# Recognition of ribonuclease VapC by a designed nanobody

The target was ribonuclease VapC from Nitrospirales, possibly a single domain of the protein. The site was a largely helical surface where hydrophobic side chains lay beside acidic ones.

Target sequence: MPFVLDSSVAMAWVLPDEANPTLDPLCDRLTHEVAVVPPVWPLEIANVLLVAVKRGRLTAKDVRHLVTEIRALPLEIDSISTERVFDETLALAQKYHLTTYDASYLELAKRRGIPLATLDARLRQACLSAKVTFLPA

Starting nanobody (VHH): QVQLVESGGGLVRTGGSLRLSCAASGSISGILRTKWYRQAPGLQREWIATIYSFGSTYYASSVEGRFTGSRENEETVYLYLNNLEPEDTAVYYCEVLSFKERARYWGQGTQVTVSS

Co-folded model of the target and the binder:
Amino acid sequence: MPFVLDSSVAMAWVLPDEANPTLDPLCDRLTHEVAVVPPVWPLEIANVLLVAVKRGRLTAKDVRHLVTEIRALPLEIDSISTERVFDETLALAQKYHLTTYDASYLELAKRRGIPLATLDARLRQACLSAKVTFLPA
Amino acid sequence: QVQLVESGGGLVRTGGSLRLSCAASGSISGILRTKWYRQAPGLQREWIATIYSFGSTYYASSVEGRFTGSRENEETVYLYLNNLEPEDTAVYYCEVLSFKERARYWGQGTQVTVSS
Repeated sequence: MPFVLDSSVAMAWVLPDEANPTLDPLCDRLTHEVAVVPPVWPLEIANVLLVAVKRGRLTAKDVRHLVTEIRALPLEIDSISTERVFDETLALAQKYHLTTYDASYLELAKRRGIPLATLDARLRQACLSAKVTFLPA
Repeated sequence: QVQLVESGGGLVRTGGSLRLSCAASGSISGILRTKWYRQAPGLQREWIATIYSFGSTYYASSVEGRFTGSRENEETVYLYLNNLEPEDTAVYYCEVLSFKERARYWGQGTQVTVSS
């Protein structure tokens, strides 16, 4: 079964000092499963890498290597209409007090009927309220 | 074909140190995670260390503070074994997860023997 992958979970696998053992099983699943991400995901990842270089956590050479690894992830970038963004995504953001960026992950998981992998406490609480399974449990 | 090779094992006295390496053949740029396990004679395989890309690491309590993992480059990961005790005698295995290959790989193991 695929799952929606929050950018923070992917970054926990690749950034220094962000190891979280509870995420190991999700990493294992990607050898046989696909992660589904909203269109904002690549921009979020790129911004995290940019900030990490500016703060000296990574070199430019490190980023080129990580981009290669990230491009190897078994991802499906979801296609969503402008209509659905201004309708369902915005409604979820308002209902659960999320940014529209975070609500896009919830909307995707809800629409596809698949779990949402996230460490964000606010997004996990929204999953509970919306009856969307979150990972890790 | 990816081949995973552990090396650096050997015989060492109590209190000694070794550096194990786990190296994948070919140009493998998709190593996200390396795990180290060990198996002593007559015992079950034990997880001892996990090393993610760019240095994120964590360890089993039995080796924490004594063993240190680090990533040398895209193809090689080290495990430094310090303050070795006879109880550390085992075959040490690495497991590599690669997204590019969509697979997990095991090495053949390297023997570590700690004498009194």

On the target, W13, C27, L30, L66 and L73 offered nonpolar surface, while D24, D28 and E69 supplied negative charge. Residues are numbered sequentially along each chain, not by an antibody scheme. All structures and binding outcomes here were predicted computationally, not measured. Each design was made from, and compared with, the best one so far, called the parent.

## 1. L32F + S53M + Y58T + F99L

In the starting binder, L32 in CDR1 lay against target W13 and C27. In CDR2, S53 hydrogen-bonded to target E69, while Y58 touched A19 and P21 and bonded to D24. F99 in CDR3 covered target C27, L30 and A72 through P74.

Predicted affinity increased, and this design became the parent. F32 added target V14, and M53 lay along H65, L66 and E69. The smaller T58 kept P21, and L99 kept C27, L30 and L73. Greater nonpolar burial at binder positions 32 and 53 may have outweighed the lost contacts, although no mutation was isolated.

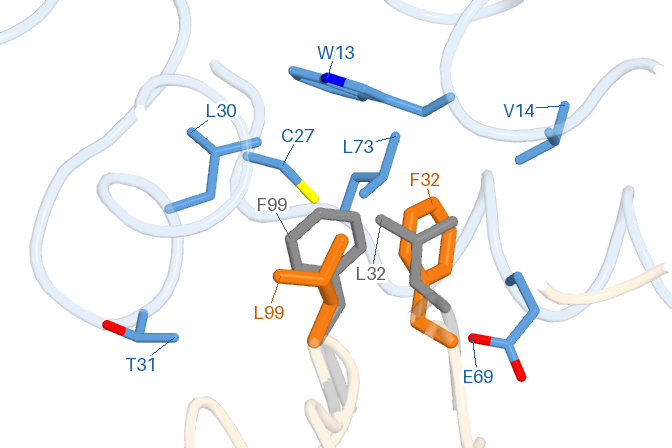
Binder F99L and L32F near target W13, V14, C27 and L73, with old side chains gray, new ones orange and target residues blue. Throughout, dashed lines are the polar contacts of just the one model drawn; the description keeps to bonds found in a majority of the models.

## 2. R33M + T57V

Binder R33 in CDR1 formed a salt bridge with target D28; T57 in CDR2 had no persistent partner.

The calculation favored the pair, and both mutations were carried forward. M33 rested on target D24 and C27, while V57 remained unengaged. Binder K35 switched its salt bridge from D24 to D28, which binder R104 released. Binder T50 bonded to D24, and W47 reached target P21. Methionine may have supplied packing while letting its polar neighbors find better partners.

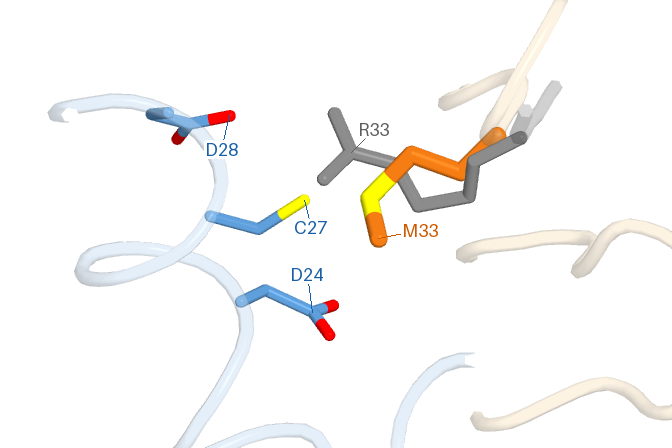
Binder R33M beside target D24, C27 and D28.

## 3. M33R + M53S

These reversions removed binder M33 from target D24 and C27, and M53 from H65 and E69.

The design scored below its parent. R33 formed a salt bridge with D24, and S53 hydrogen-bonded to H65 and E69, but binder K35 returned to D24 and T50 lost its bond there. The new polar links apparently did not repay the loss of the methionines.

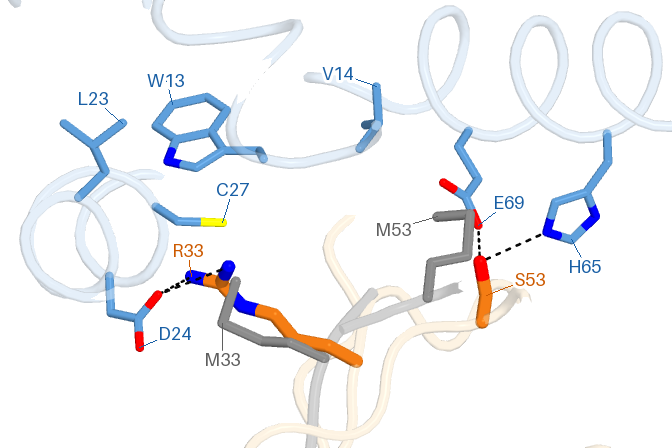
Binder M33R and M53S with target D24, C27, H65 and E69.

## 4. G30V + K35R + F54V + L99Q

In binder CDR1, G30 grazed target E69 and K35 paired with D28. F54 in CDR2 contacted target L58, D62 and L66, and L99 sat against C27, L30 and L73.

The combination was predicted to diminish binding greatly. V30 met E69 and R35 retained D28, but V54 exchanged L58 and D62 for target P16. Q99 bonded to the C27 backbone, placing an amide among leucines. Burying that polar group and shrinking F54 were plausible costs, inseparable here from the other mutations.

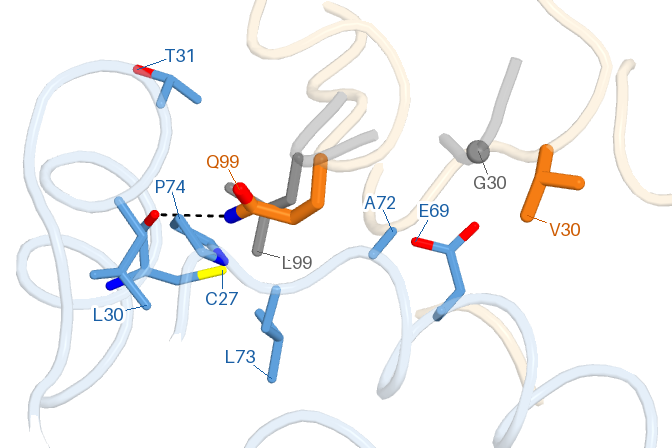
Binder L99Q and G30V with target C27, L30, E69 and L73.

## 5. T50H + L97Q + S98T + R102F

Binder T50 in CDR2 hydrogen-bonded to target D24. In CDR3, L97 touched target C27, D28 and T31, S98 had no regular contact, and R102 lay on T31 and P74.

The calculation strongly disfavored this design. It yielded no reliable binding arrangement, so contacts could not explain the result.

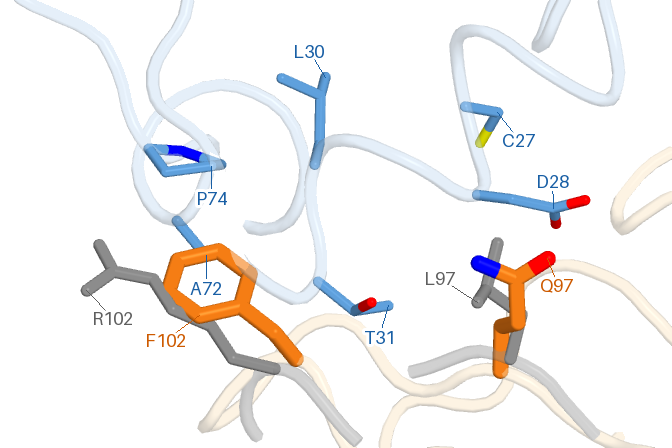
Binder R102F and L97Q, laid onto the parent's pose, near target C27, D28, T31 and P74.

## 6. G30L

Binder G30 in CDR1 only brushed target E69.

With this single mutation, predicted affinity decreased sharply. L30 found no lasting partner, and packing was lost between binder T50 and target D24, and between binder K100 and target A72. Glycine permits backbone conformations that other residues resist, so the loop may have depended on it for shape.

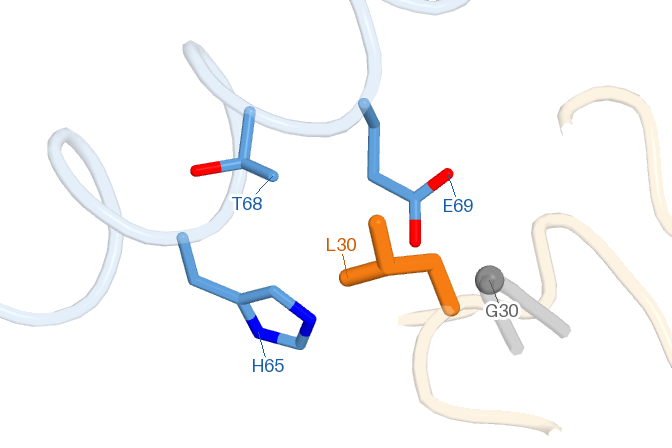
Binder G30L near target H65, T68 and E69.

## 7. K35R + T58P

Binder K35 was paired with target D28, and T58 rested on target A19 and P21.

The design scored far below the parent. R35 bridged both D24 and D28, whereas P58 kept only P21. Proline may have distorted the CDR2 backbone, or the bulkier arginine may have fitted poorly; additional salt bridges did not ensure a better prediction.

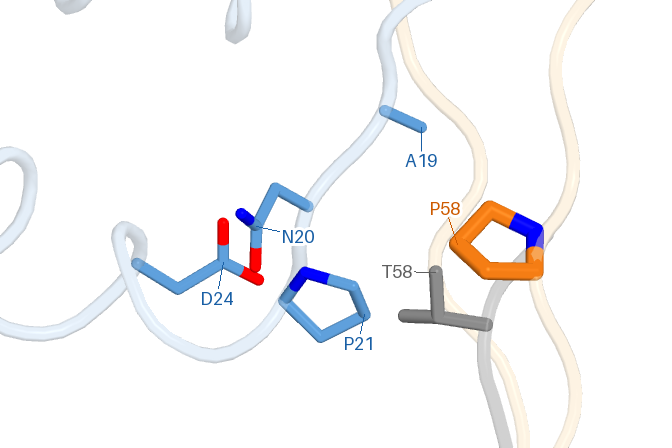
Binder T58P beside target A19, N20, P21 and D24.

## 8. F32V + M33Y

Binder F32 contacted target W13, V14 and C27, and its neighbor M33 touched D24 and C27.

This variant was expected to be a much weaker binder. V32 no longer reached V14, and Y33 left C27 while hydrogen-bonding to target D28. Binder K35 moved to D24 and T50 lost its bond, as in design 3, suggesting that methionine suited this polar network better than tyrosine or arginine.

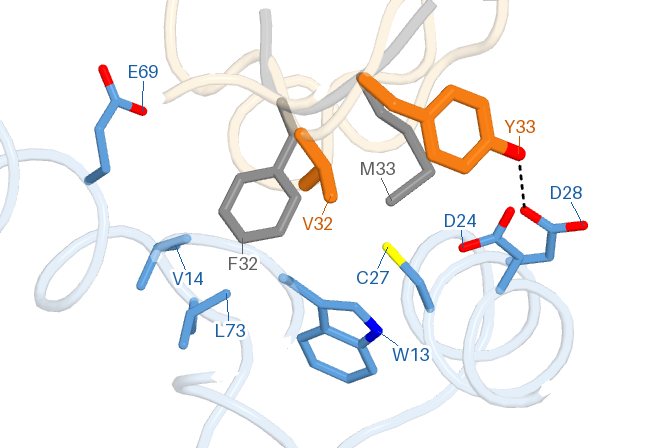
Binder F32V and M33Y with target W13, V14, D24, C27 and D28.

## 9. L97I + A103D

In binder CDR3, L97 lay against target C27, D28 and T31, while A103 skimmed T31.

Predicted affinity was essentially unchanged, and the parent was retained. I97 and D103 made only glancing contacts with the same partners, and binder R104 settled against D28. This part of the interface seemed to tolerate looser packing.

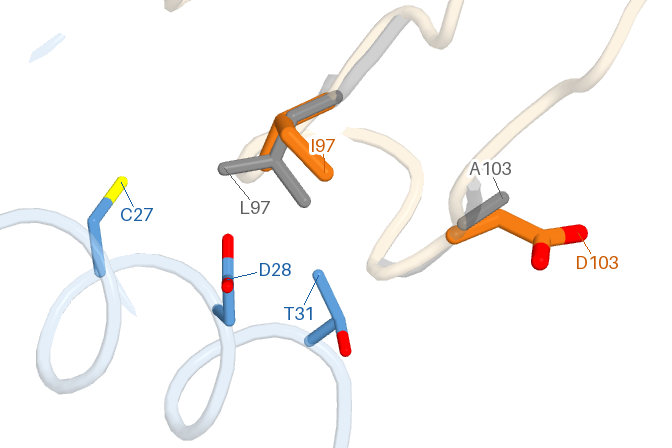
Binder L97I and A103D near target C27, D28 and T31.

## 10. F32Y + R102K

Binder F32 occupied the target patch of W13, V14 and C27, and R102 lay across T31 and P74.

The pair was strongly disfavored by the calculation. Y32 lost W13 and gained target E69, while K102 scarcely reached its partners. Both mutations were chemically conservative, yet a hydroxyl may have been unwelcome in the nonpolar patch, and lysine lacks arginine's flat packing surface.

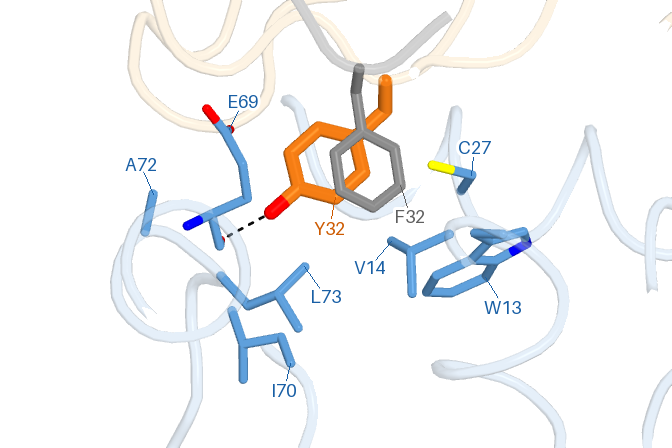
Binder F32Y among target W13, V14, C27 and E69.

## 11. G30I + F32Q + L97R + L99F

Binder G30 lightly touched target E69, and F32 met W13, V14 and C27. Binder L97 contacted target C27, D28 and T31, and L99 met C27, L30 and L73.

Predicted affinity decreased steeply, and the binder shifted on the target. I30 reached T68, E69 and A72, Q32 bonded to the A72 backbone, R97 bonded to T31, and F99 lay on L30, T31 and P74. Replacing hydrophobic side chains around C27 with polar ones probably helped unseat the original arrangement.

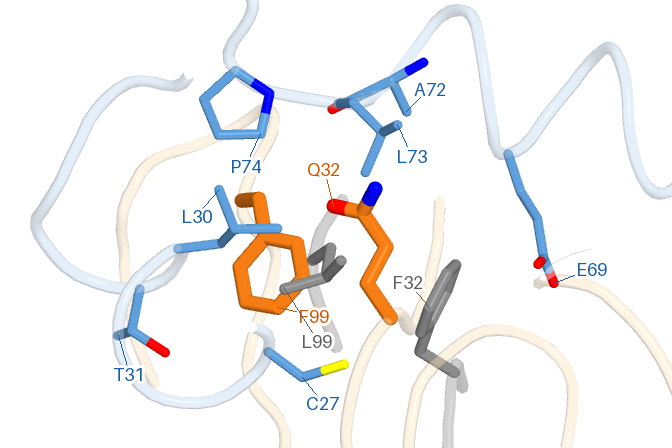
Binder L99F and F32Q with target C27, L30, A72 and P74.

## 12. F32L + T50I + K100S + R102G

In the parent, F32 covered target W13, V14 and C27, and T50 bonded to D24. In CDR3, K100 touched target A72, and R102 touched T31 and P74.

The design scored well below the parent, and no dependable pose emerged. Isoleucine could not have supplied threonine's side-chain hydrogen bond, but the cause of the large decline remained unresolved.

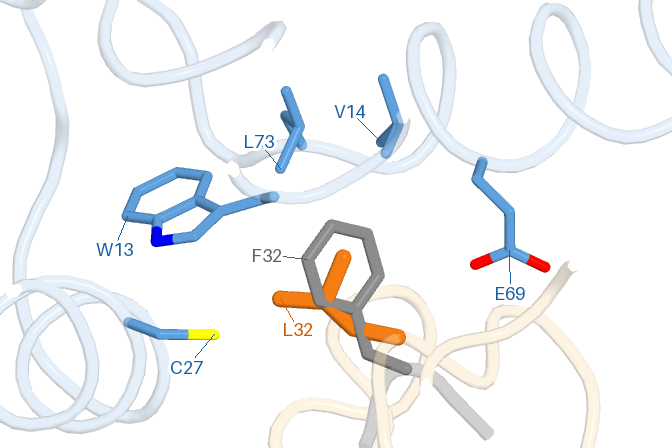
Binder F32L near target W13, V14 and C27.

## 13. F32L + M53A + V57T + T58Y

Binder F32 lay against target W13, V14 and C27, M53 against H65 and E69, and T58 against A19 and P21. Binder V57 had no stable contact.

These mutations were predicted to diminish binding substantially. L32 lost V14, and neither A53 nor T57 engaged the target. Y58 gained a bond to the A19 backbone, but binder W47 and T50 lost P21 and D24, respectively. Reduced nonpolar burial was a likely contributor, mirroring design 1.

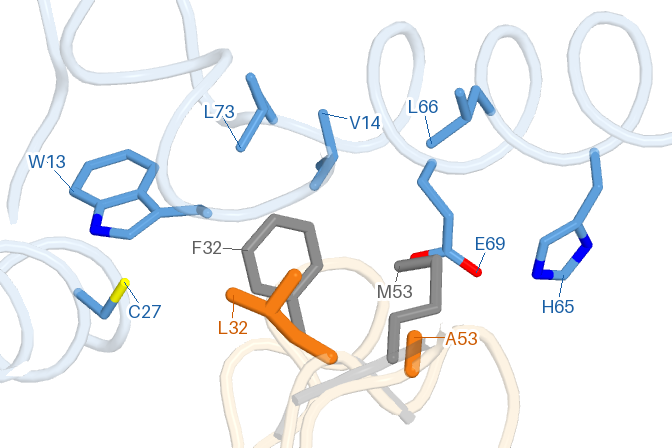
Binder F32L and M53A with target W13, V14, H65 and E69.

## 14. R104S

Binder R104 in CDR3 leaned on target T31, having lost its salt bridge to D28 in design 2.

The mutation was predicted to boost binding, and this design became the parent. S104 only grazed T31, and no contacts were gained elsewhere, so the contacts did not explain the improvement. Removing a flexible, charged side chain without an acidic partner may have lowered the cost of association.

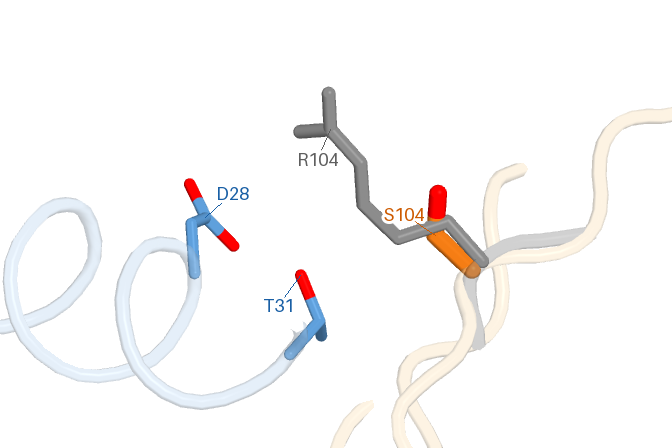
Binder R104S beside target D28 and T31.

## 15. F32Y + T50H + K100M + R102H

Binder F32 contacted target W13, V14 and C27, T50 bonded to D24, and K100 touched A72. Binder R102 lay on target T31 and P74 and bonded to the E33 backbone.

A much weaker binder was expected. H50 and M100 kept their partners, and H102 spread over target L30 through E33 and P74, but Y32 retained only V14. As in design 10, tyrosine lost W13, making position 32 a suspect, although both designs also replaced R102.

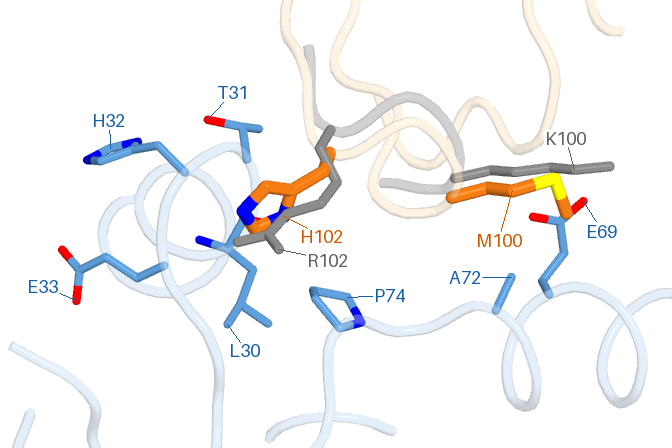
Binder R102H and K100M with target T31, E33, A72 and P74.

## 16. S56G + L99H

Binder S56 in CDR2 hydrogen-bonded to the backbone of target P16, and L99 nestled against C27, L30 and L73.

The calculation disfavored the pair by a wide margin. G56 lost the hydrogen bond, while H99 bonded to the C27 backbone and touched L30, T31 and L73. As with glutamine in design 4, a polar residue at 99 may have cost more to bury than its bond returned, though the missing serine could also have mattered.

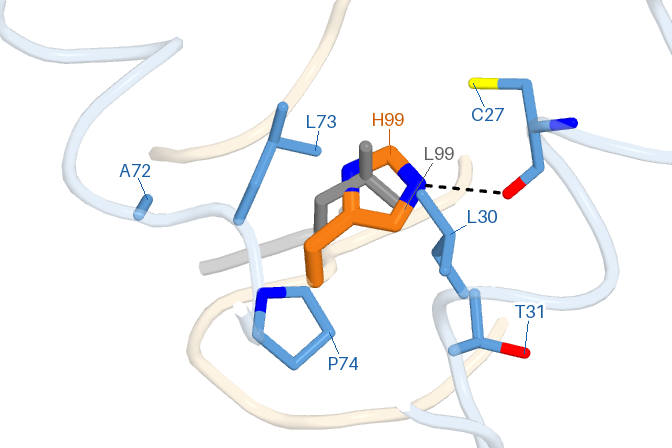
Binder L99H among target C27, L30, T31 and L73.

## 17. F32V

The ring of binder F32 spanned target W13, V14 and C27.

Predicted affinity decreased. V32 kept only C27, and binder M53 picked up V14. Valine was probably too short to fill the patch. The larger decline in design 8 suggested an additional cost from M33Y, although the parents differed at position 104.

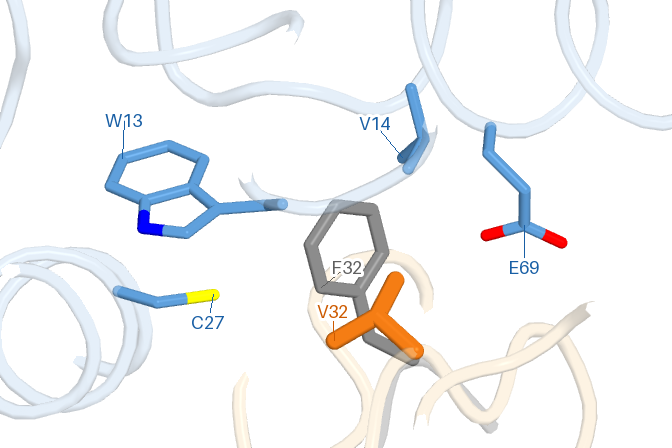
Binder F32V near target W13, V14, C27 and E69.

## The best design and what the target favored

Design 14 was the best overall, scoring far above the start with a confidently predicted interface. It carried L32F + R33M + S53M + T57V + Y58T + F99L + R104S.

Final sequence: QVQLVESGGGLVRTGGSLRLSCAASGSISGIFMTKWYRQAPGLQREWIATIYMFGSVTYASSVEGRFTGSRENEETVYLYLNNLEPEDTAVYYCEVLSLKERASYWGQGTQVTVSS

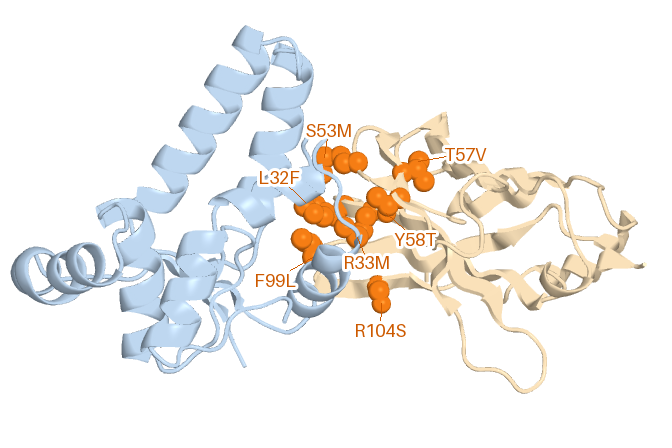
The final complex, with the target pale blue, the binder pale orange and side chains that differ from the start as orange spheres.

The predictions favored a hydrophobic center around target C27: phenylalanine at binder position 32 reaching W13 and V14, a flexible methionine at 33, and aliphatic residues at 97 and 99. Beside it, the large nonpolar binder residues M53 and F54 covered the target helix around L66.

Polar groups were favored where they had specific partners: binder K35 with target D28, the T50 and Y52 hydroxyls with D24, and S56 and R102 with the target backbone. At binder position 104, serine was preferred to an unpaired arginine.

Single mutations argued most directly against adding bulk at binder G30 or shrinking F32. Combined mutations suggested, less certainly, avoiding polar side chains at 32, 33 and 99, a shorter residue at 53, and trades of nonpolar packing for extra hydrogen bonds or salt bridges.